# Mutating a nanobody against UspA

The target is the universal stress protein UspA from Eggerthellaceae, or possibly one domain of it.

Target sequence: MAVNTMLVAYDESEGAARALDMAASLAETNPQAHIDIVYVVPIPMLDEQQMVNFREILDMMLSDGEELLAEAGQRMGEDVAARTDSLLLTGTSPATEILKLIDQRDYDLVIVGNRGLSGLKEYMGSVSHKVLHGSSVPVLIAK

Starting nanobody, numbered sequentially along the chain: DVQLQASGGGSVQAGGSLRLSCVASQNIDEFQQMGWYRQVPGSQRERVALILGDVSIAAGSVEGRFTISRDNAKNSIYLQMNNLKPEDSAVYYCRAIEHPIYWGQGTQVTVSS

Computed backbone of the complex, before any changes:
């Protein structure tokens, strides 16, 4: 069974870069392959007044996310880049937003990075861990 | 798939106003994150304004001048553009941010000095 539609859960980590590289390698050997790269800007749960105070920060975080995704696209060869889309989402729970996207789309494979153990090794809130546990489609962890 | 079609563009003089409309092919009640983007030929599309549920956020370059709104009964979102400047000239697009993007044709806004 061919892997034709891939989702890469991306962030600033080295694991996410490896996940993207793995997806690109798979797409180079399958001309039918398409990649969605998703980054979720984490936002706090805020009421309307708090959100007014947060607007400039959120605008900056969105701009940073857009730059991050542009850099991800630049890592690819021209052919793979032409078959790649970038998705910038927001949410209080990045894993929840990624899992919603998996349920809304017909992906063959989801690729996530493995977070480093430094400083966070016992923390159960890892986005990769939650996606692995909750995904309805195969998940590949890029170590 | 959801299709969102932008309209309402046109030519205005600097300082003028326009209201852009975006009509969805499906009920937009389910979409929590919607937005307006613009593009000048040869440049990347840039974010102009977002609506996140009931909260709206305009990009700094248009803050205080542009307002995004939604009307679920009309299956639409809007961009009210006031005090337009020549640098606002672009093709304007709308999208539901949660979905992979069909950018459509957009609607041209041209602001003359």

Every structure here, and every gain, loss or tie in binding, is a computational estimate rather than a measurement.

## Design 1: P100→Q

With P100→Q in CDR3, predicted affinity is lower than for the starting nanobody. The proline packs against L87, on a strand of the target, while the glutamine variant has no reliable pose. Glutamine is more polar and more flexible, so it may give up both a nonpolar contact and some rigidity in the loop.

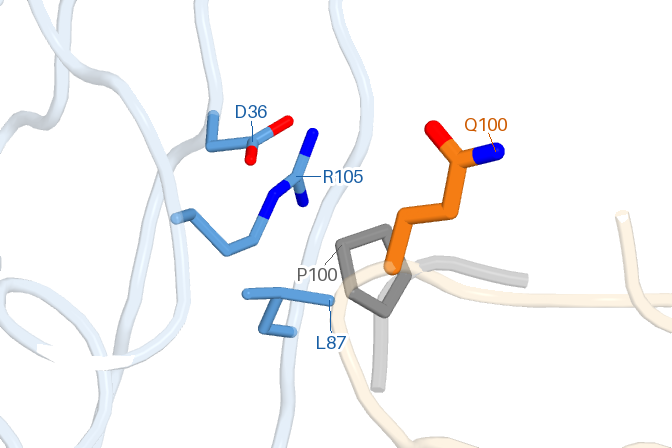
P100→Q near target residues D36, L87 and R105, with the old side chain in gray, the new one in orange and the target's residues in blue. Dashes in these pictures mark polar contacts in a single prediction; the discussion ignores those that don't recur across predictions.

## Design 2: L50→G

The CDR2 mutation L50→G is predicted to bind worse. The leucine rests against L62 on a target helix, and without it the nanobody cannot be placed with confidence. Glycine has no side chain, so the likely cost is a gap where hydrophobic surfaces used to meet.

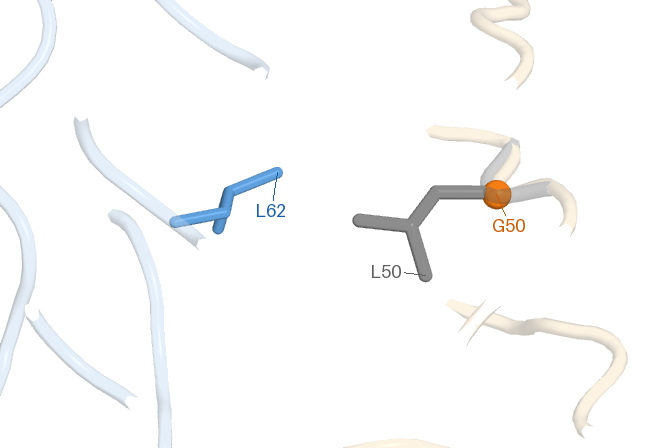
L50→G, overlaid on the earlier design's pose, beside target residue L62.

## Design 3: L52→I, I57→L and I97→H

Combining L52→I and I57→L in CDR2 with I97→H in CDR3 gives a design that comes out behind in the prediction. Beforehand, the nanobody's I57 packs on the target's L58, its L52 grazes L58 and T90, and its I97 grazes L88 and L89.

The variant's pose is uncertain. The CDR2 swaps only move a branch in the side chain, while histidine brings a polar ring close to leucines, but their effects cannot be separated.

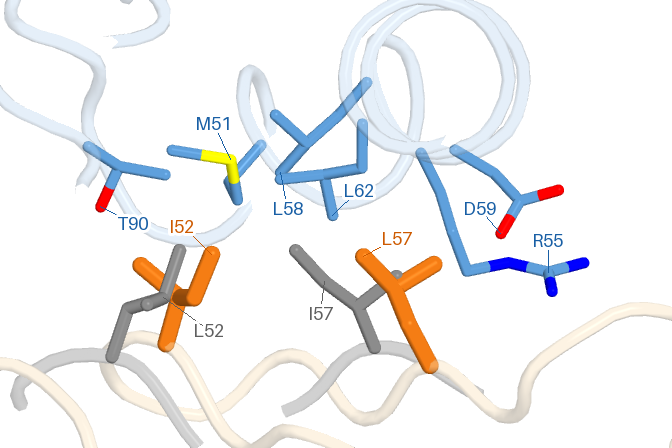
I57→L and L52→I, with target residues including R55, L58, L62 and T90.

## Design 4: Q33→M

Predicted affinity falls with Q33→M in CDR1. The glutamine packs on the target's T90 and hydrogen bonds to both its backbone and its side chain. Methionine has a similar reach but no amide, which may be why no dependable binding mode emerges.

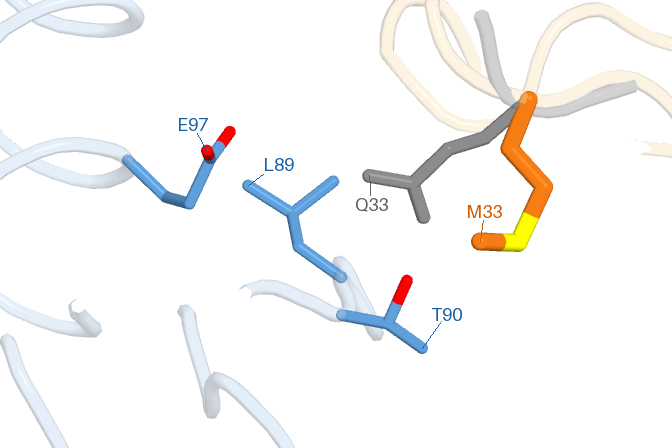
Q33→M, superimposed on the earlier pose, with target residues L89, T90 and E97.

## Design 5: I57→V, H99→Y and P100→Y

This design pairs I57→V in CDR2 with H99→Y and P100→Y in CDR3, and it is predicted to bind worse. In the starting nanobody, I57 lies against the target's L58, P100 lies against its L87, and H99 only brushes L87.

Valine trims the CDR2 contact while the tyrosines add bulk to CDR3. With no trustworthy pose to inspect, the loss cannot be assigned to any one mutation.

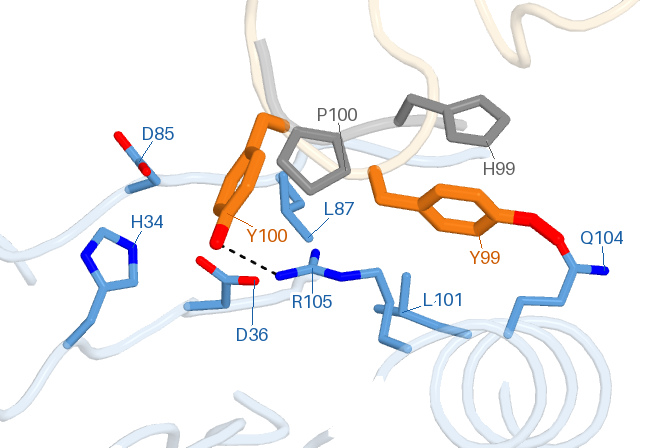
P100→Y and H99→Y, with target residues including L87, L101, Q104 and R105.

## Design 6: Q33→H

Q33→H also comes out behind in the prediction, and its placement on the target is unresolved. Histidine can form hydrogen bonds, but its rigid ring holds the donor and acceptor differently from glutamine's amide. Polarity alone seems insufficient to reproduce the bonds to the target's T90.

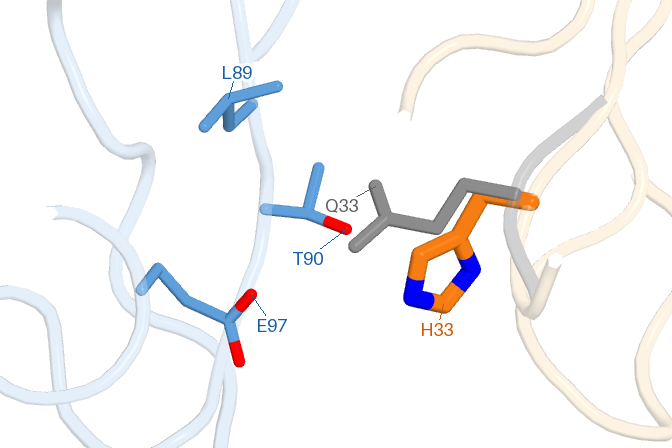
Q33→H, laid over the earlier pose, with target residues L89, T90 and E97.

## Design 7: V55→L

With V55→L in CDR2, predicted affinity is higher, making this the best design so far. Both valine and leucine pack on M51, in a target helix. Leucine reaches farther and may fit the flexible, nonpolar methionine better, though the contacts show no clear reason for the gain.

Elsewhere, the nanobody's framework residue R47 loses its hydrogen bond to the backbone of the target's D59. L55 is carried forward.

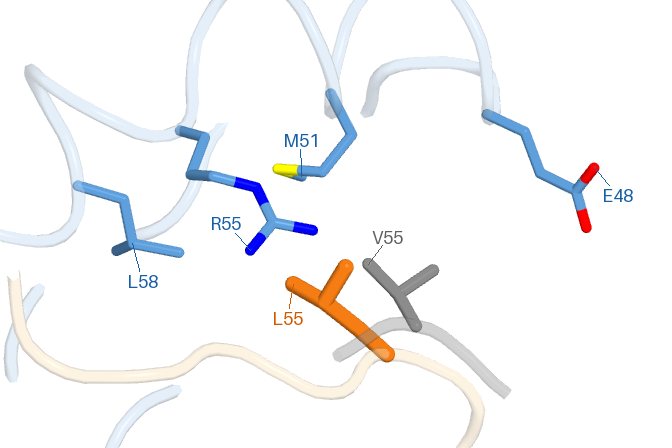
V55→L among target residues E48, M51, R55 and L58.

## Design 8: E30→D, Q32→E and D54→P

Adding E30→D and Q32→E in CDR1 and D54→P in CDR2 leaves the nanobody predicted to bind worse than the best design so far. None of the original residues touches the target consistently, and the variant has no settled pose, so contacts do not explain the result. The new charge at position 32 or the proline's constraint on the backbone could each matter.

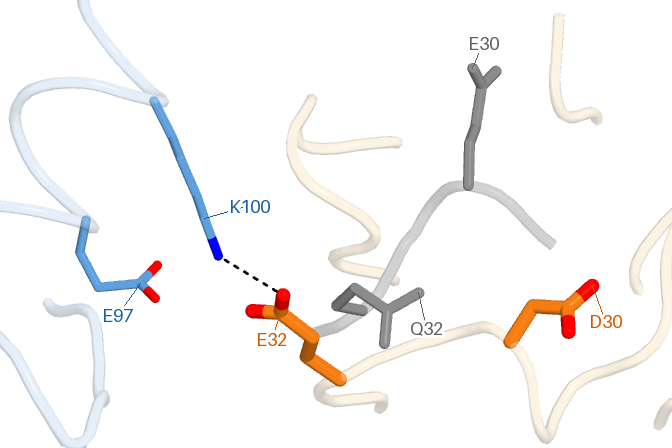
Q32→E and E30→D, with the target's E97 and K100.

## Design 9: I57→T, A58→E and I97→L

The combination of I57→T and A58→E in CDR2 with I97→L in CDR3 comes out ahead in the prediction. It becomes the best design so far, and all three mutations stay.

The nanobody's I57 had been packing on the target's R55, L58 and D59. Threonine keeps the L58 contact and adds a hydrogen bond to the backbone of R55. With both a methyl and a hydroxyl, it seems suited to this partly polar stretch of helix.

The nanobody's E58, like the alanine before it, hardly reaches the target's D59. Its L97 packs on the target's L89, where isoleucine only skimmed L88 and L89, and its L55 gains a contact with the target's F54. Any of these changes could contribute.

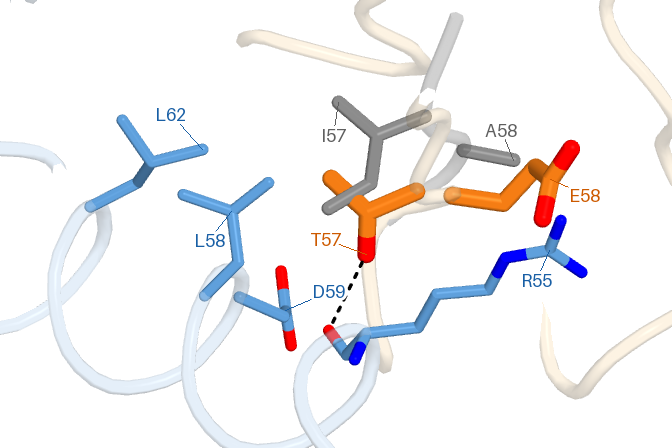
I57→T and A58→E beside target residues R55, L58, D59 and L62.

## Design 10: Q33→I

Predicted affinity is far lower with Q33→I. Glutamine is still packing on and hydrogen bonding to the target's T90 in the best design so far, whereas the isoleucine variant finds no convincing pose. A branched hydrocarbon cannot supply those bonds, which is a plausible cause.

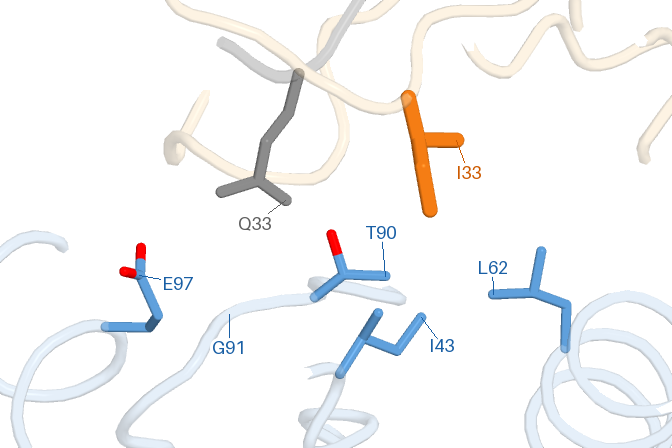
Q33→I with target residues including T90, G91 and E97.

## Design 11: Q33→S

Q33→S is predicted to bind far worse, again without a reliable pose. Serine can hydrogen bond, but it is probably too short to reach the target's T90 as glutamine does. Together with methionine, histidine and isoleucine, it suggests that this position needs both glutamine's length and its amide.

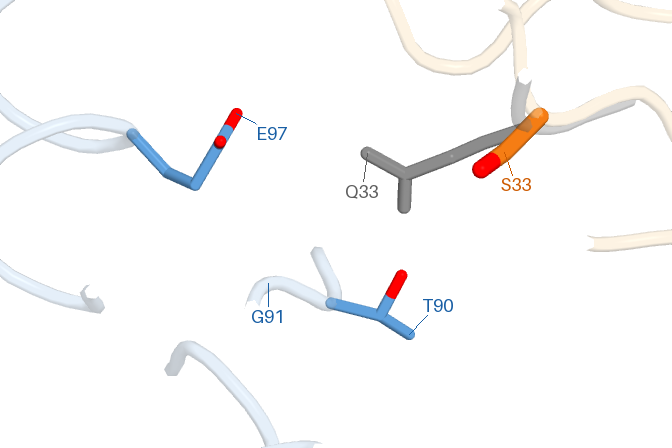
Q33→S, overlaid on the earlier pose, with target residues T90, G91 and E97.

## Design 12: E98→D

E98→D in CDR3 leaves predicted affinity about the same. Either residue hydrogen bonds through its own backbone to the target's Q104, so shortening the side chain would be expected to matter little. The best design so far keeps E98.

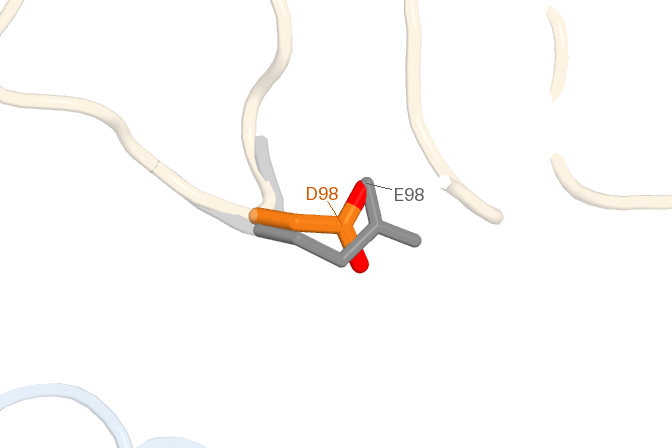
E98→D, with no target residue near enough to be drawn.

## Design 13: P100→Y

On its own, P100→Y comes out far ahead in the prediction and gives the new best design so far. By this stage the proline packs on the target's L89 and L101. Tyrosine instead packs on R105, in a target loop, and its broad aromatic face is a natural partner for arginine.

CDR1 shifts too. The nanobody's Q33 gives up its contacts with the target's T90, while its Q32 takes over the hydrogen bonding there and packs on L89. The gain may therefore reflect a wider resettling of the interface.

The same tyrosine was part of design 5, which lost ground with different companion mutations and a different parent. A combination's result says little about each member.

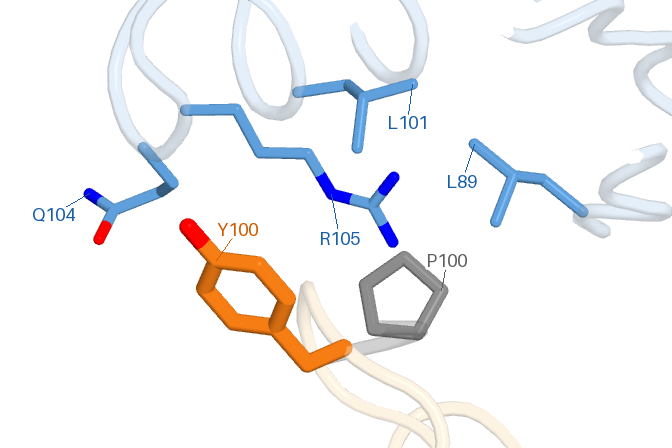
P100→Y with target residues L89, L101, Q104 and R105.

## Design 14: Q32→E, D54→P and L97→T

With Q32→E in CDR1, D54→P in CDR2 and L97→T in CDR3, the nanobody is predicted to bind far worse. Its Q32 had packed on the target's L89 and hydrogen bonded to T90 and E97. Glutamate loses those contacts and puts a negative charge near the target's E97, although it does form a salt bridge with the target's K100.

The smaller, more polar threonine at position 97 no longer holds the target's L89. Proline at 54 packs on the target's M51, just as aspartate did. Further losses are the nanobody's Q33 bond to the L88 backbone, its L55 packing on L46 and its Y100 packing on R105. Charge repulsion and lost packing are both plausible causes, but neither is tested alone.

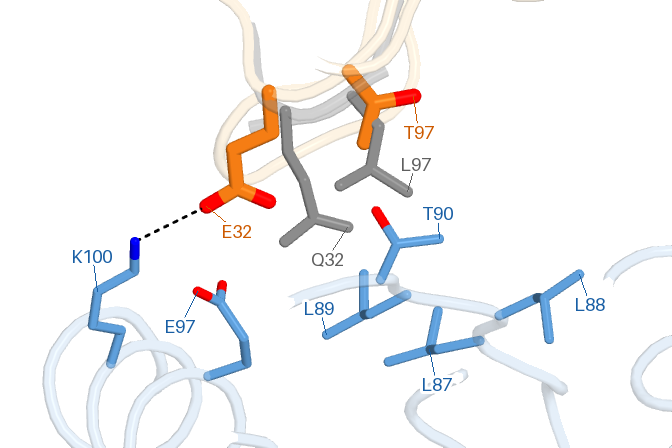
Q32→E and L97→T, with target residues including L89, T90, E97 and K100.

## Design 15: T57→I

Restoring isoleucine with T57→I makes predicted affinity far lower. The threonine hydrogen bonds to the backbone of the target's R55 and D59 and packs on R55 and L58. Isoleucine packs on L58 and D59 but has no hydroxyl for those bonds.

Neighbors adjust: the nanobody's R47 regains its bond to the D59 backbone, and its L55 and S56 pick up contacts with the target's R55. Meanwhile its Q32 loses a bond to T90, L52 comes off the target's L58, and L55 comes off L46. This single reversal shows that threonine matters in this background, probably because its hydroxyl helps seat CDR2 on the helix.

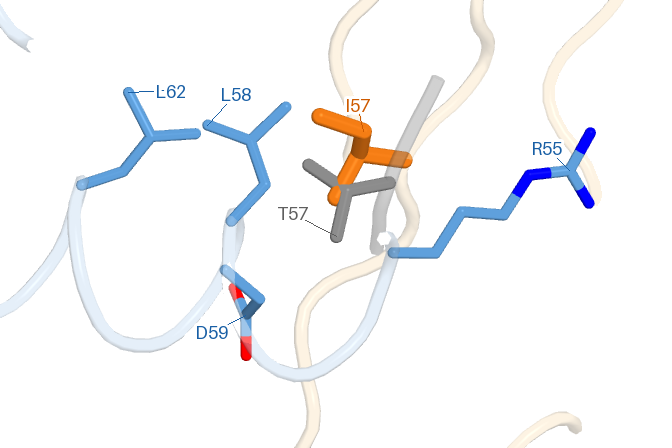
T57→I beside target residues R55, L58, D59 and L62.

## The resulting nanobody

The best design overall is design 13, carrying V55→L, I57→T, A58→E, I97→L and P100→Y. It is predicted to bind far better than the starting nanobody, and its interface is modelled with confidence.

Final sequence: DVQLQASGGGSVQAGGSLRLSCVASQNIDEFQQMGWYRQVPGSQRERVALILGDLSTEAGSVEGRFTISRDNAKNSIYLQMNNLKPEDSAVYYCRALEHYIYWGQGTQVTVSS

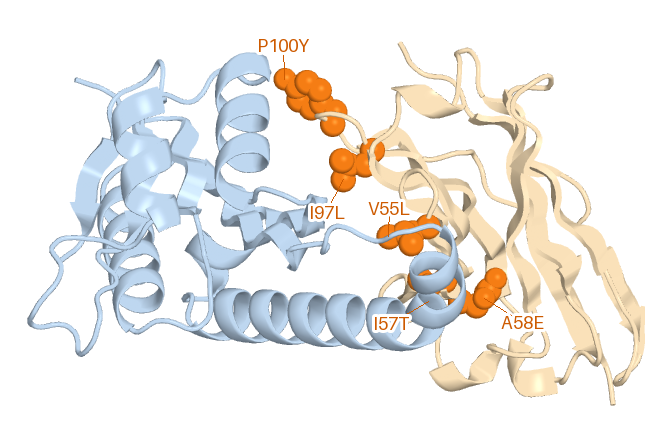
The final complex, with the target in pale blue, the nanobody in pale orange and the side chains that differ from the start as orange spheres.

## What UspA wants from a binder

Along the target's helix from M51 to E66, the predictions favor hydrophobic packing with well-placed polar groups. The nanobody's L55 covers M51, F54, L58 and the loop residue L46, while its L50 and L52 meet the target's L62 and L58. Position 57 does best with threonine, which both packs and hydrogen bonds. Charges complement this patch in the model: the nanobody's R47 pairs with D59 and E66, and its E58 with the target's R55, though neither is tested separately.

On the target's strand from L87 to T90, the predictions favor glutamines at nanobody positions 32 and 33 to bond with the backbone, with L97 and I101 covering the target's L89 and L87. Next door, they favor a tyrosine at position 100 against the target's R105.

The predictions argue against replacing the nanobody's Q33, stripping the side chain from position 50, putting glutamine at 100 or returning to isoleucine at 57. A negative charge at 32, near the target's E97, and a small polar residue at nanobody position 97 also look unfavorable, although that evidence comes only from combined mutations.